User: How does a minibinder cover a helical surface where greasy and aromatic side chains lie among charges and amides? The target is the Helicobacter flagellar protein FlgN.

Target sequence: MLHQYLKDAICELKKLIELTQTDIADLSEAKNEVIFQRLPYKESLIKSFEQKKSLIDSAMVTLRDNNPQKSLSDLLDQEALDLLDELKIALKELKELNKGYAKSVYAVNEFYTSLLRKIVPHENNGYGGYAKPQQSFLTIQV

Starting binder: MNKEILKRIYKKAKQAERSNKLFVKYLQINALITDDDSVDDIIEEIKDFNKKLDKLLKKVEKELKK

Computed backbone of the complex, before any changes:
Amino acid sequence: MLHQYLKDAICELKKLIELTQTDIADLSEAKNEVIFQRLPYKESLIKSFEQKKSLIDSAMVTLRDNNPQKSLSDLLDQEALDLLDELKIALKELKELNKGYAKSVYAVNEFYTSLLRKIVPHENNGYGGYAKPQQSFLTIQV
Amino acid sequence: MNKEILKRIYKKAKQAERSNKLFVKYLQINALITDDDSVDDIIEEIKDFNKKLDKLLKKVEKELKK
């Protein structure tokens, strides 16, 4: 019961990691539409993981309530301890990937900001906005 | 400004605004699973940029109607 909840949660996190890695690659190629098409599936994985996390948390509370004189590490066998460690490692990896993705999105937005400042005169009166638009959009790259 | 150039600016700005709304949603749901607020500043910067895009889009729409 607890072991299966942990295995399922880890499986869902590994799918989320793979999905986020794919999204990062697609963002670098400006394939935003494909990223957004996967978003409903990503949302369903997150919802399923949160359900498994709730089941894991409830099982852990029940173990502690039934054995108040023992530490949780004494109540769990080695497989459960190893799975919990694997779960923590997967969450840390996903967190770092999400930070990397956010930085990439920020870079895309800074590029758009720079581009618009060159094209739209008087948008920022105090920042030396672009007085004349560029003549060719072919020079806009990233 | 040439209207053809202005139409291209409008199209690209509209695409950027739509993409940014979806990126904000993406970042917000990811932050929930990791219990992480480290990307909140990035989310707010994108939202602020979208406010600027909306103002630009309204100005461009007026120019295209002339």

Reply: It must bury nonpolar surface while leaving polar groups a partner or access to water. All structures and outcomes here are computed at the interface, not measured.

User: Evaluate the effect of the binder substitution p.Arg18Lys on affinity.

Reply: Predicted affinity decreases. Binder Arg18 has no consistent target partner and lysine keeps its charge, yet the variant cannot be placed reliably. The contacts do not explain this.

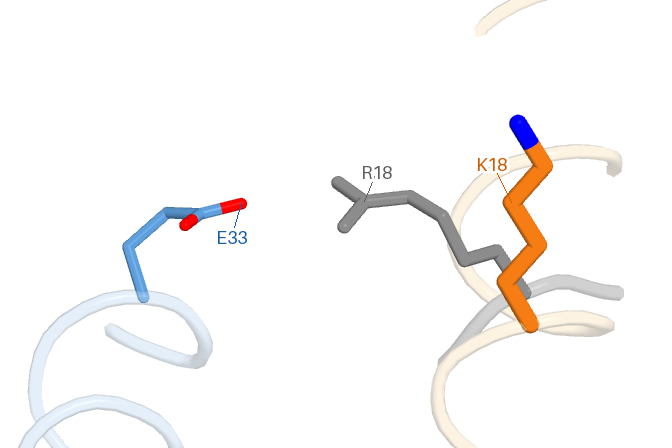
Binder p.Arg18Lys with target Glu33, showing the old side chain in gray, the new in orange and target residues in blue. Here and below, any dashes link polar atoms that lie close in one sampled model; only those that persist from model to model count as bonds in the text.

User: Say we engineer in p.Glu45Lys and p.Phe49Gln. Gain, loss, or no real change?

Reply: No real change is predicted, so the parent stays. Binder position 45 lies against target Tyr106 with either charge. Binder Phe49 only grazes target Asn109, whereas glutamine hydrogen-bonds to Asn109, Glu110 and the Tyr106 backbone. Those bonds may merely repay the cost of shedding water.

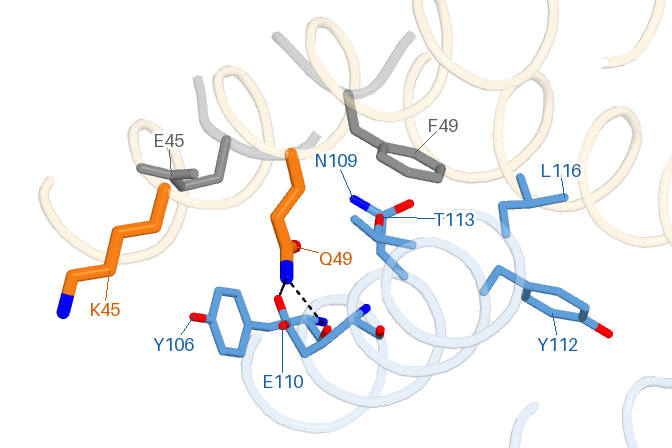
Binder p.Glu45Lys and p.Phe49Gln with target Tyr106, Asn109 and Glu110.

User: How does p.Ile33Glu change affinity?

Reply: The prediction is that it probably lowers it. Ile33, in the binder's loop, rests against target Phe49, and with glutamate no dependable binding arrangement emerges. Burying a carboxylate beside that ring is presumably costly.

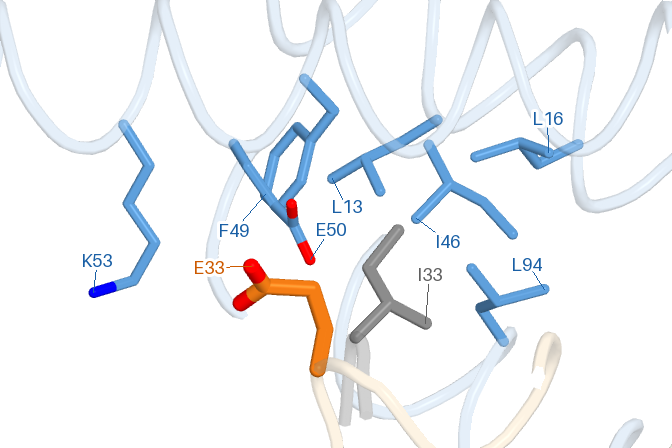
Binder p.Ile33Glu with target Ile46, Phe49 and Leu94.

User: Is the p.Ile46Asn variant stronger or weaker than the parent?

Reply: Weaker, as modelled. Ile46, on the binder's second helix, meets target Val105, while the variant's placement is uncertain. An amide is likely a poor partner for valine's methyl groups.

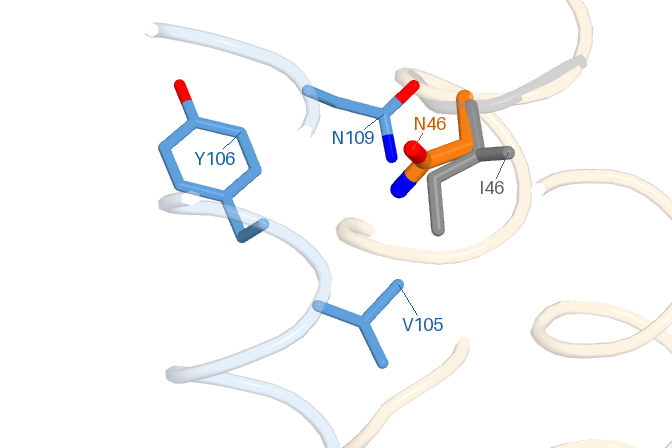
Binder p.Ile46Asn, laid onto the parent's pose, with target Val105, Tyr106 and Asn109.

User: Evaluate p.Leu27Phe together with p.Ile29Lys.

Reply: Predicted affinity increases, and this variant becomes the parent. On the binder's first helix, Phe27 keeps leucine's contacts with target Tyr101 and Ala102 and reaches Val105. Binder position 29 gives up target Ile46 for a salt bridge to Glu43, which binder Lys25 relinquishes. Broader nonpolar coverage or a better-placed charge could help, but neither is isolated.

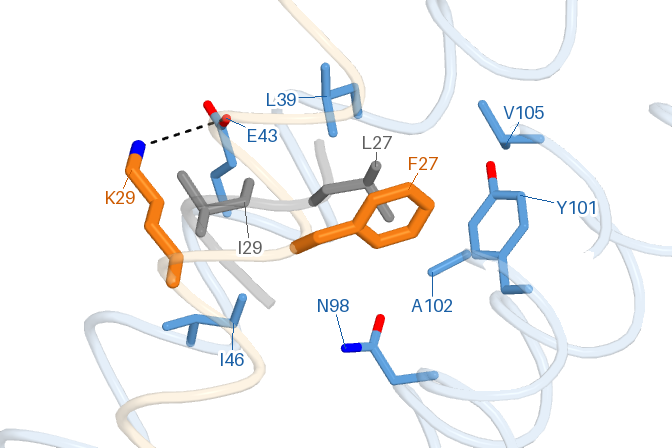
Binder p.Leu27Phe and p.Ile29Lys with target Glu43, Ile46, Tyr101, Ala102 and Val105.

User: Say we introduce p.Asn30Gln. Gain, loss, or neither?

Reply: Neither, by prediction, and the parent stays. Asn30, in the binder's loop, hydrogen-bonds to target Asn98. The longer glutamine loses that bond but still touches Asn98 and reaches Leu94, perhaps an even trade.

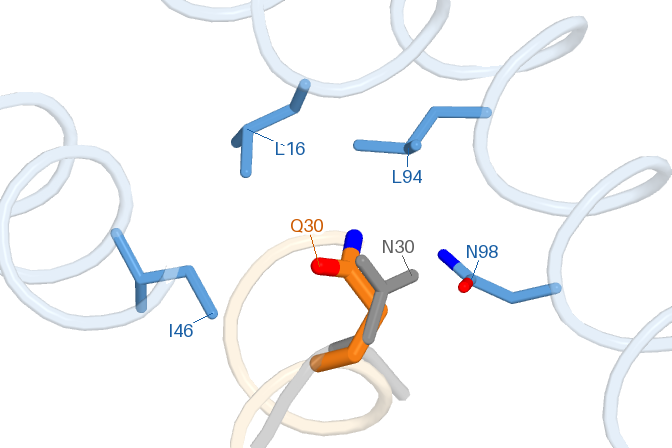
Binder p.Asn30Gln with target Leu94 and Asn98.

User: How does p.Ala16Ile change affinity?

Reply: It is predicted to raise it greatly, making this the new parent. Both residues, on the binder's first helix, face target Tyr112, but isoleucine plausibly covers more of the ring. Farther away, binder Tyr26 leaves target Ile46 for Tyr101 and a hydrogen bond to Asn98, and binder Leu32 meets target Phe49.

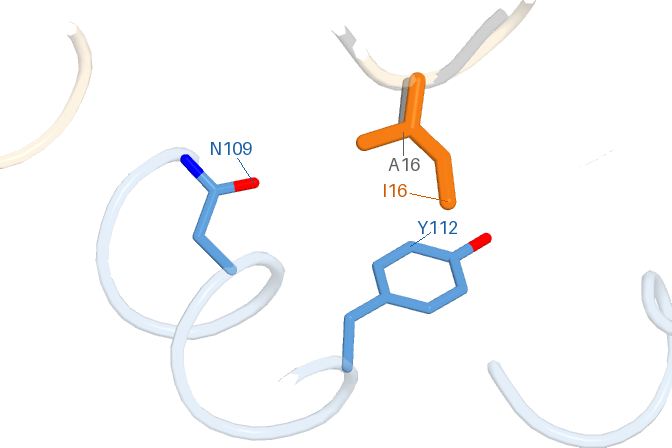
Binder p.Ala16Ile with target Asn109 and Tyr112.

User: On this parent, is p.Ile46Asn stronger or weaker?

Reply: Much weaker in the prediction. Binder Asn46 abandons target Val105, touching Tyr106 and hydrogen-bonding to Asn109 instead. As before, the nonpolar contact seems to matter, and a new hydrogen bond does not make up for it.

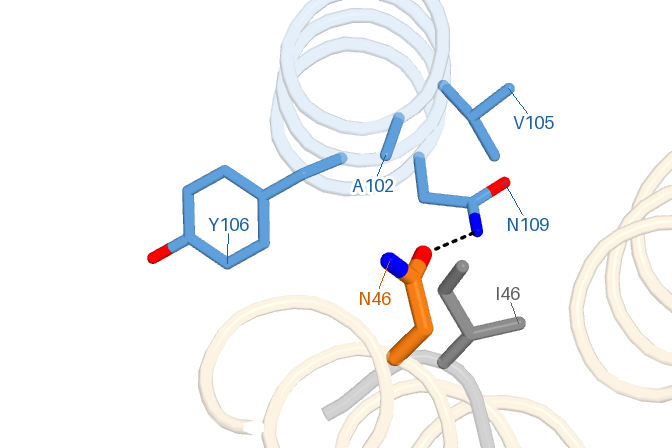
Binder p.Ile46Asn with target Val105, Tyr106 and Asn109.

User: Evaluate the effect of p.Ile42Ser.

Reply: There is no discernible effect on predicted affinity, so it is not kept. Ile42, on the binder's second helix, touches target Ala102 and Lys103; serine keeps only Ala102. Binder Asp36 and Ser38 now meet target Lys99, possibly compensating. Binder Tyr26 also loses its bond to target Asn98, so that loss alone need not be harmful.

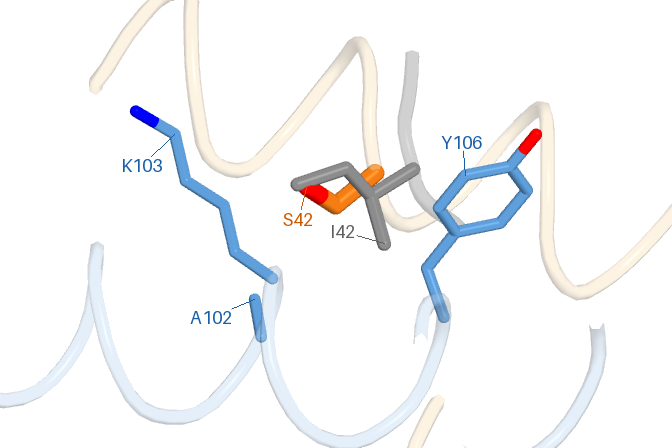
Binder p.Ile42Ser with target Ala102 and Lys103.

User: Say we combine p.Ser19Met and p.Phe23His. Gain, loss, or no real change?

Reply: A predicted loss. On the binder's first helix, Met19 still touches target Phe36 but lacks serine's hydrogen bond to Asn32. Binder Phe23 nestles among target Leu27, Phe36, Tyr101 and Val105; histidine hydrogen-bonds to Tyr101 but loses Leu27 and Phe36. A polar ring may suit this greasy cluster poorly, though either substitution could be responsible.

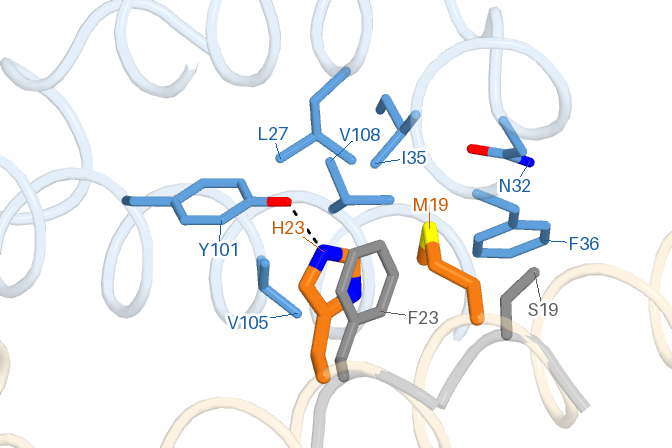
Binder p.Ser19Met and p.Phe23His with target Leu27, Asn32, Phe36, Tyr101 and Val105.

User: How does p.Ile16Pro change affinity?

Reply: It is expected to lower it. Binder Pro16 still touches target Tyr112, as alanine and isoleucine do, so contact alone is not enough. Proline offers less reach than isoleucine and lacks the backbone NH, which may distort the helix.

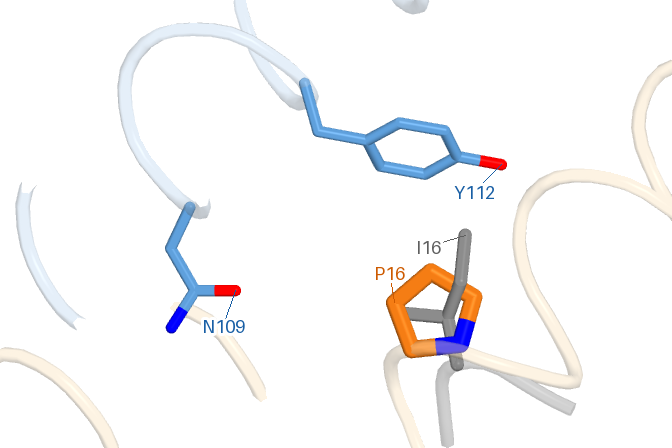
Binder p.Ile16Pro with target Asn109 and Tyr112.

User: Is the variant with p.Leu53Phe and p.Lys59Arg stronger or weaker?

Reply: Weaker, as computed. On the binder's second helix, Leu53 only brushes target Leu116, while phenylalanine engages Tyr112, Thr113 and Leu116. Binder Arg59 keeps lysine's salt bridge to target Glu123 and adds His122. However, the binder shifts position, and its Phe23 loses target Leu27. The added bulk may disturb the wider fit, though neither substitution can be singled out.

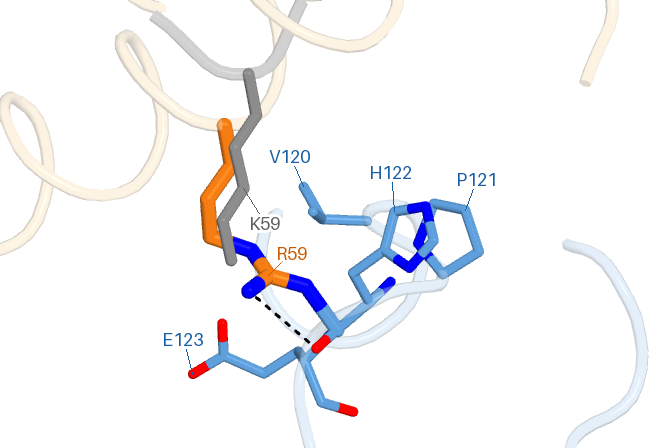
Binder p.Lys59Arg with target His122 and Glu123.

User: Evaluate the effect of p.Leu32Ile.

Reply: Predicted affinity increases, and this becomes the parent. In the binder's loop, isoleucine keeps leucine's contacts with target Phe49 and Glu50 but drops Lys53, while binder Tyr26 settles against target Asn98. Branching nearer the backbone might seat the loop better, but the contacts give no clear reason.

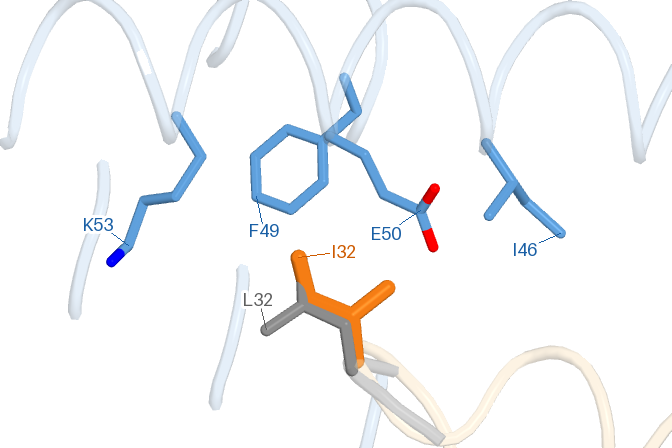
Binder p.Leu32Ile with target Phe49, Glu50 and Lys53.

User: Say we put p.Asn30Gln into this parent. Gain, loss, or no real change?

Reply: A large predicted loss. Binder Asn30 now lies against target Ile46, and glutamine adds Leu94 and Asn98. Meanwhile, binder Ser19 and Tyr26 lose their hydrogen bonds to target Asn32 and Asn98, respectively. Since the same substitution is neutral on an earlier parent, room for the longer side chain seems to depend on its surroundings.

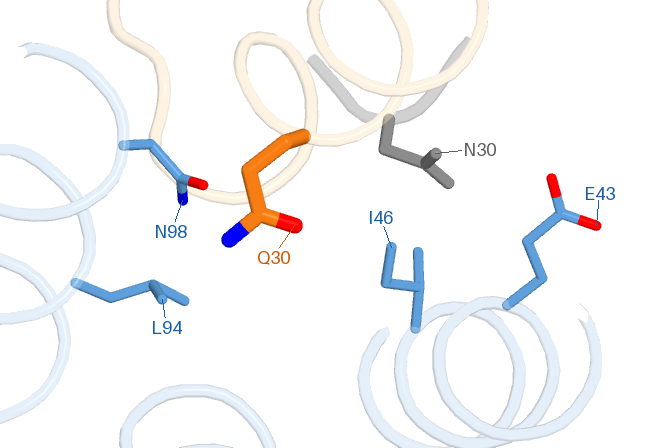
Binder p.Asn30Gln with target Ile46, Leu94 and Asn98.

User: How does p.Phe23Leu change affinity?

Reply: It is predicted to lower it sharply. Binder Leu23 keeps target Phe36, Tyr101 and Val105 but, like histidine, misses Leu27. Binder Tyr26 slips from target Lys42 and Asn98, and binder Asp35 approaches the like-charged target Glu96. Being nonpolar seems insufficient here; phenylalanine's size and shape probably matter too.

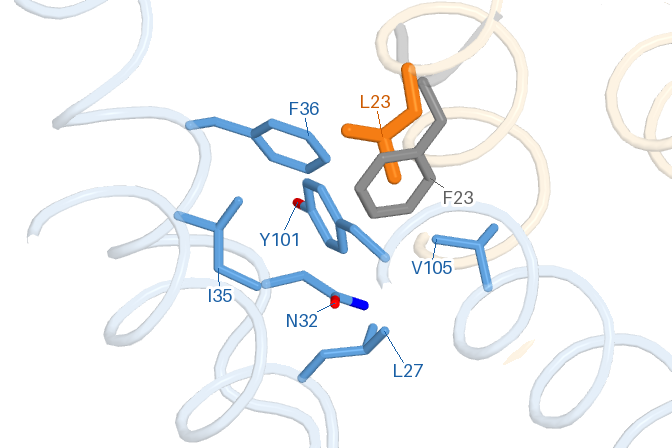
Binder p.Phe23Leu with target Leu27, Phe36, Tyr101 and Val105.

User: Is the p.Leu22Phe variant stronger or weaker than the parent?

Reply: Neither; it is modelled to bind equivalently, and the parent stays. On the binder's first helix, Phe22 keeps leucine's contact with target Phe36 and adds Leu39, while binder Lys12 hydrogen-bonds to target Tyr112. Leucine may already supply the useful coverage.

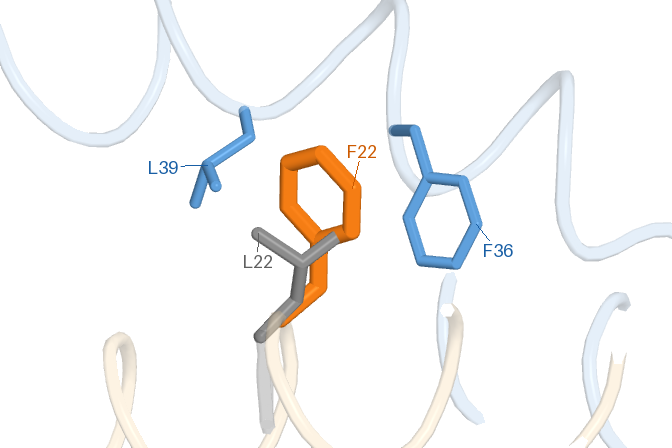
Binder p.Leu22Phe with target Phe36 and Leu39.

User: Which design is best overall?

Reply: The one carrying p.Ala16Ile, p.Leu27Phe, p.Ile29Lys and p.Leu32Ile. It is predicted to bind far better than the starting design, with a confidently modelled interface.

Final binder: MNKEILKRIYKKAKQIERSNKLFVKYFQKNAIITDDDSVDDIIEEIKDFNKKLDKLLKKVEKELKK

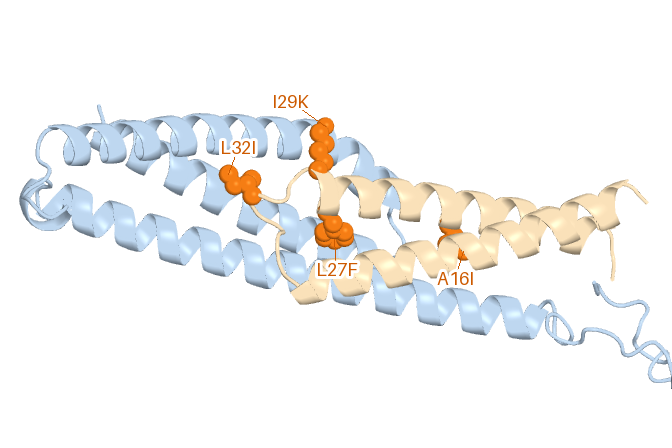
The final complex, with the target pale blue, the binder pale orange and side chains that differ from the start as orange spheres.

User: What does this target want from a binder?

Reply: The predictions favor well-fitted nonpolar side chains: binder Ile16 against target Tyr112, binder Phe23 among target Leu27, Phe36, Tyr101 and Val105, binder Ile32 and Ile33 at target Phe49, and binder Ile46 at target Val105. Binder Phe27 and Lys29 are favored as a pair, facing target Tyr101 and Glu43, respectively. Binder Ser19, Asn20 and Tyr26 supply hydrogen bonds in the best model, though their individual worth is untested.

Binder positions 22, 42, 45 and 49 tolerate the changes tried. The predictions disfavor charge at binder position 33, an amide at 46, proline at 16, smaller residues at 23, lysine at 18, the bulkier pair at 53 and 59, and glutamine at 30 in the final setting. Extra contacts alone do not ensure better predicted binding.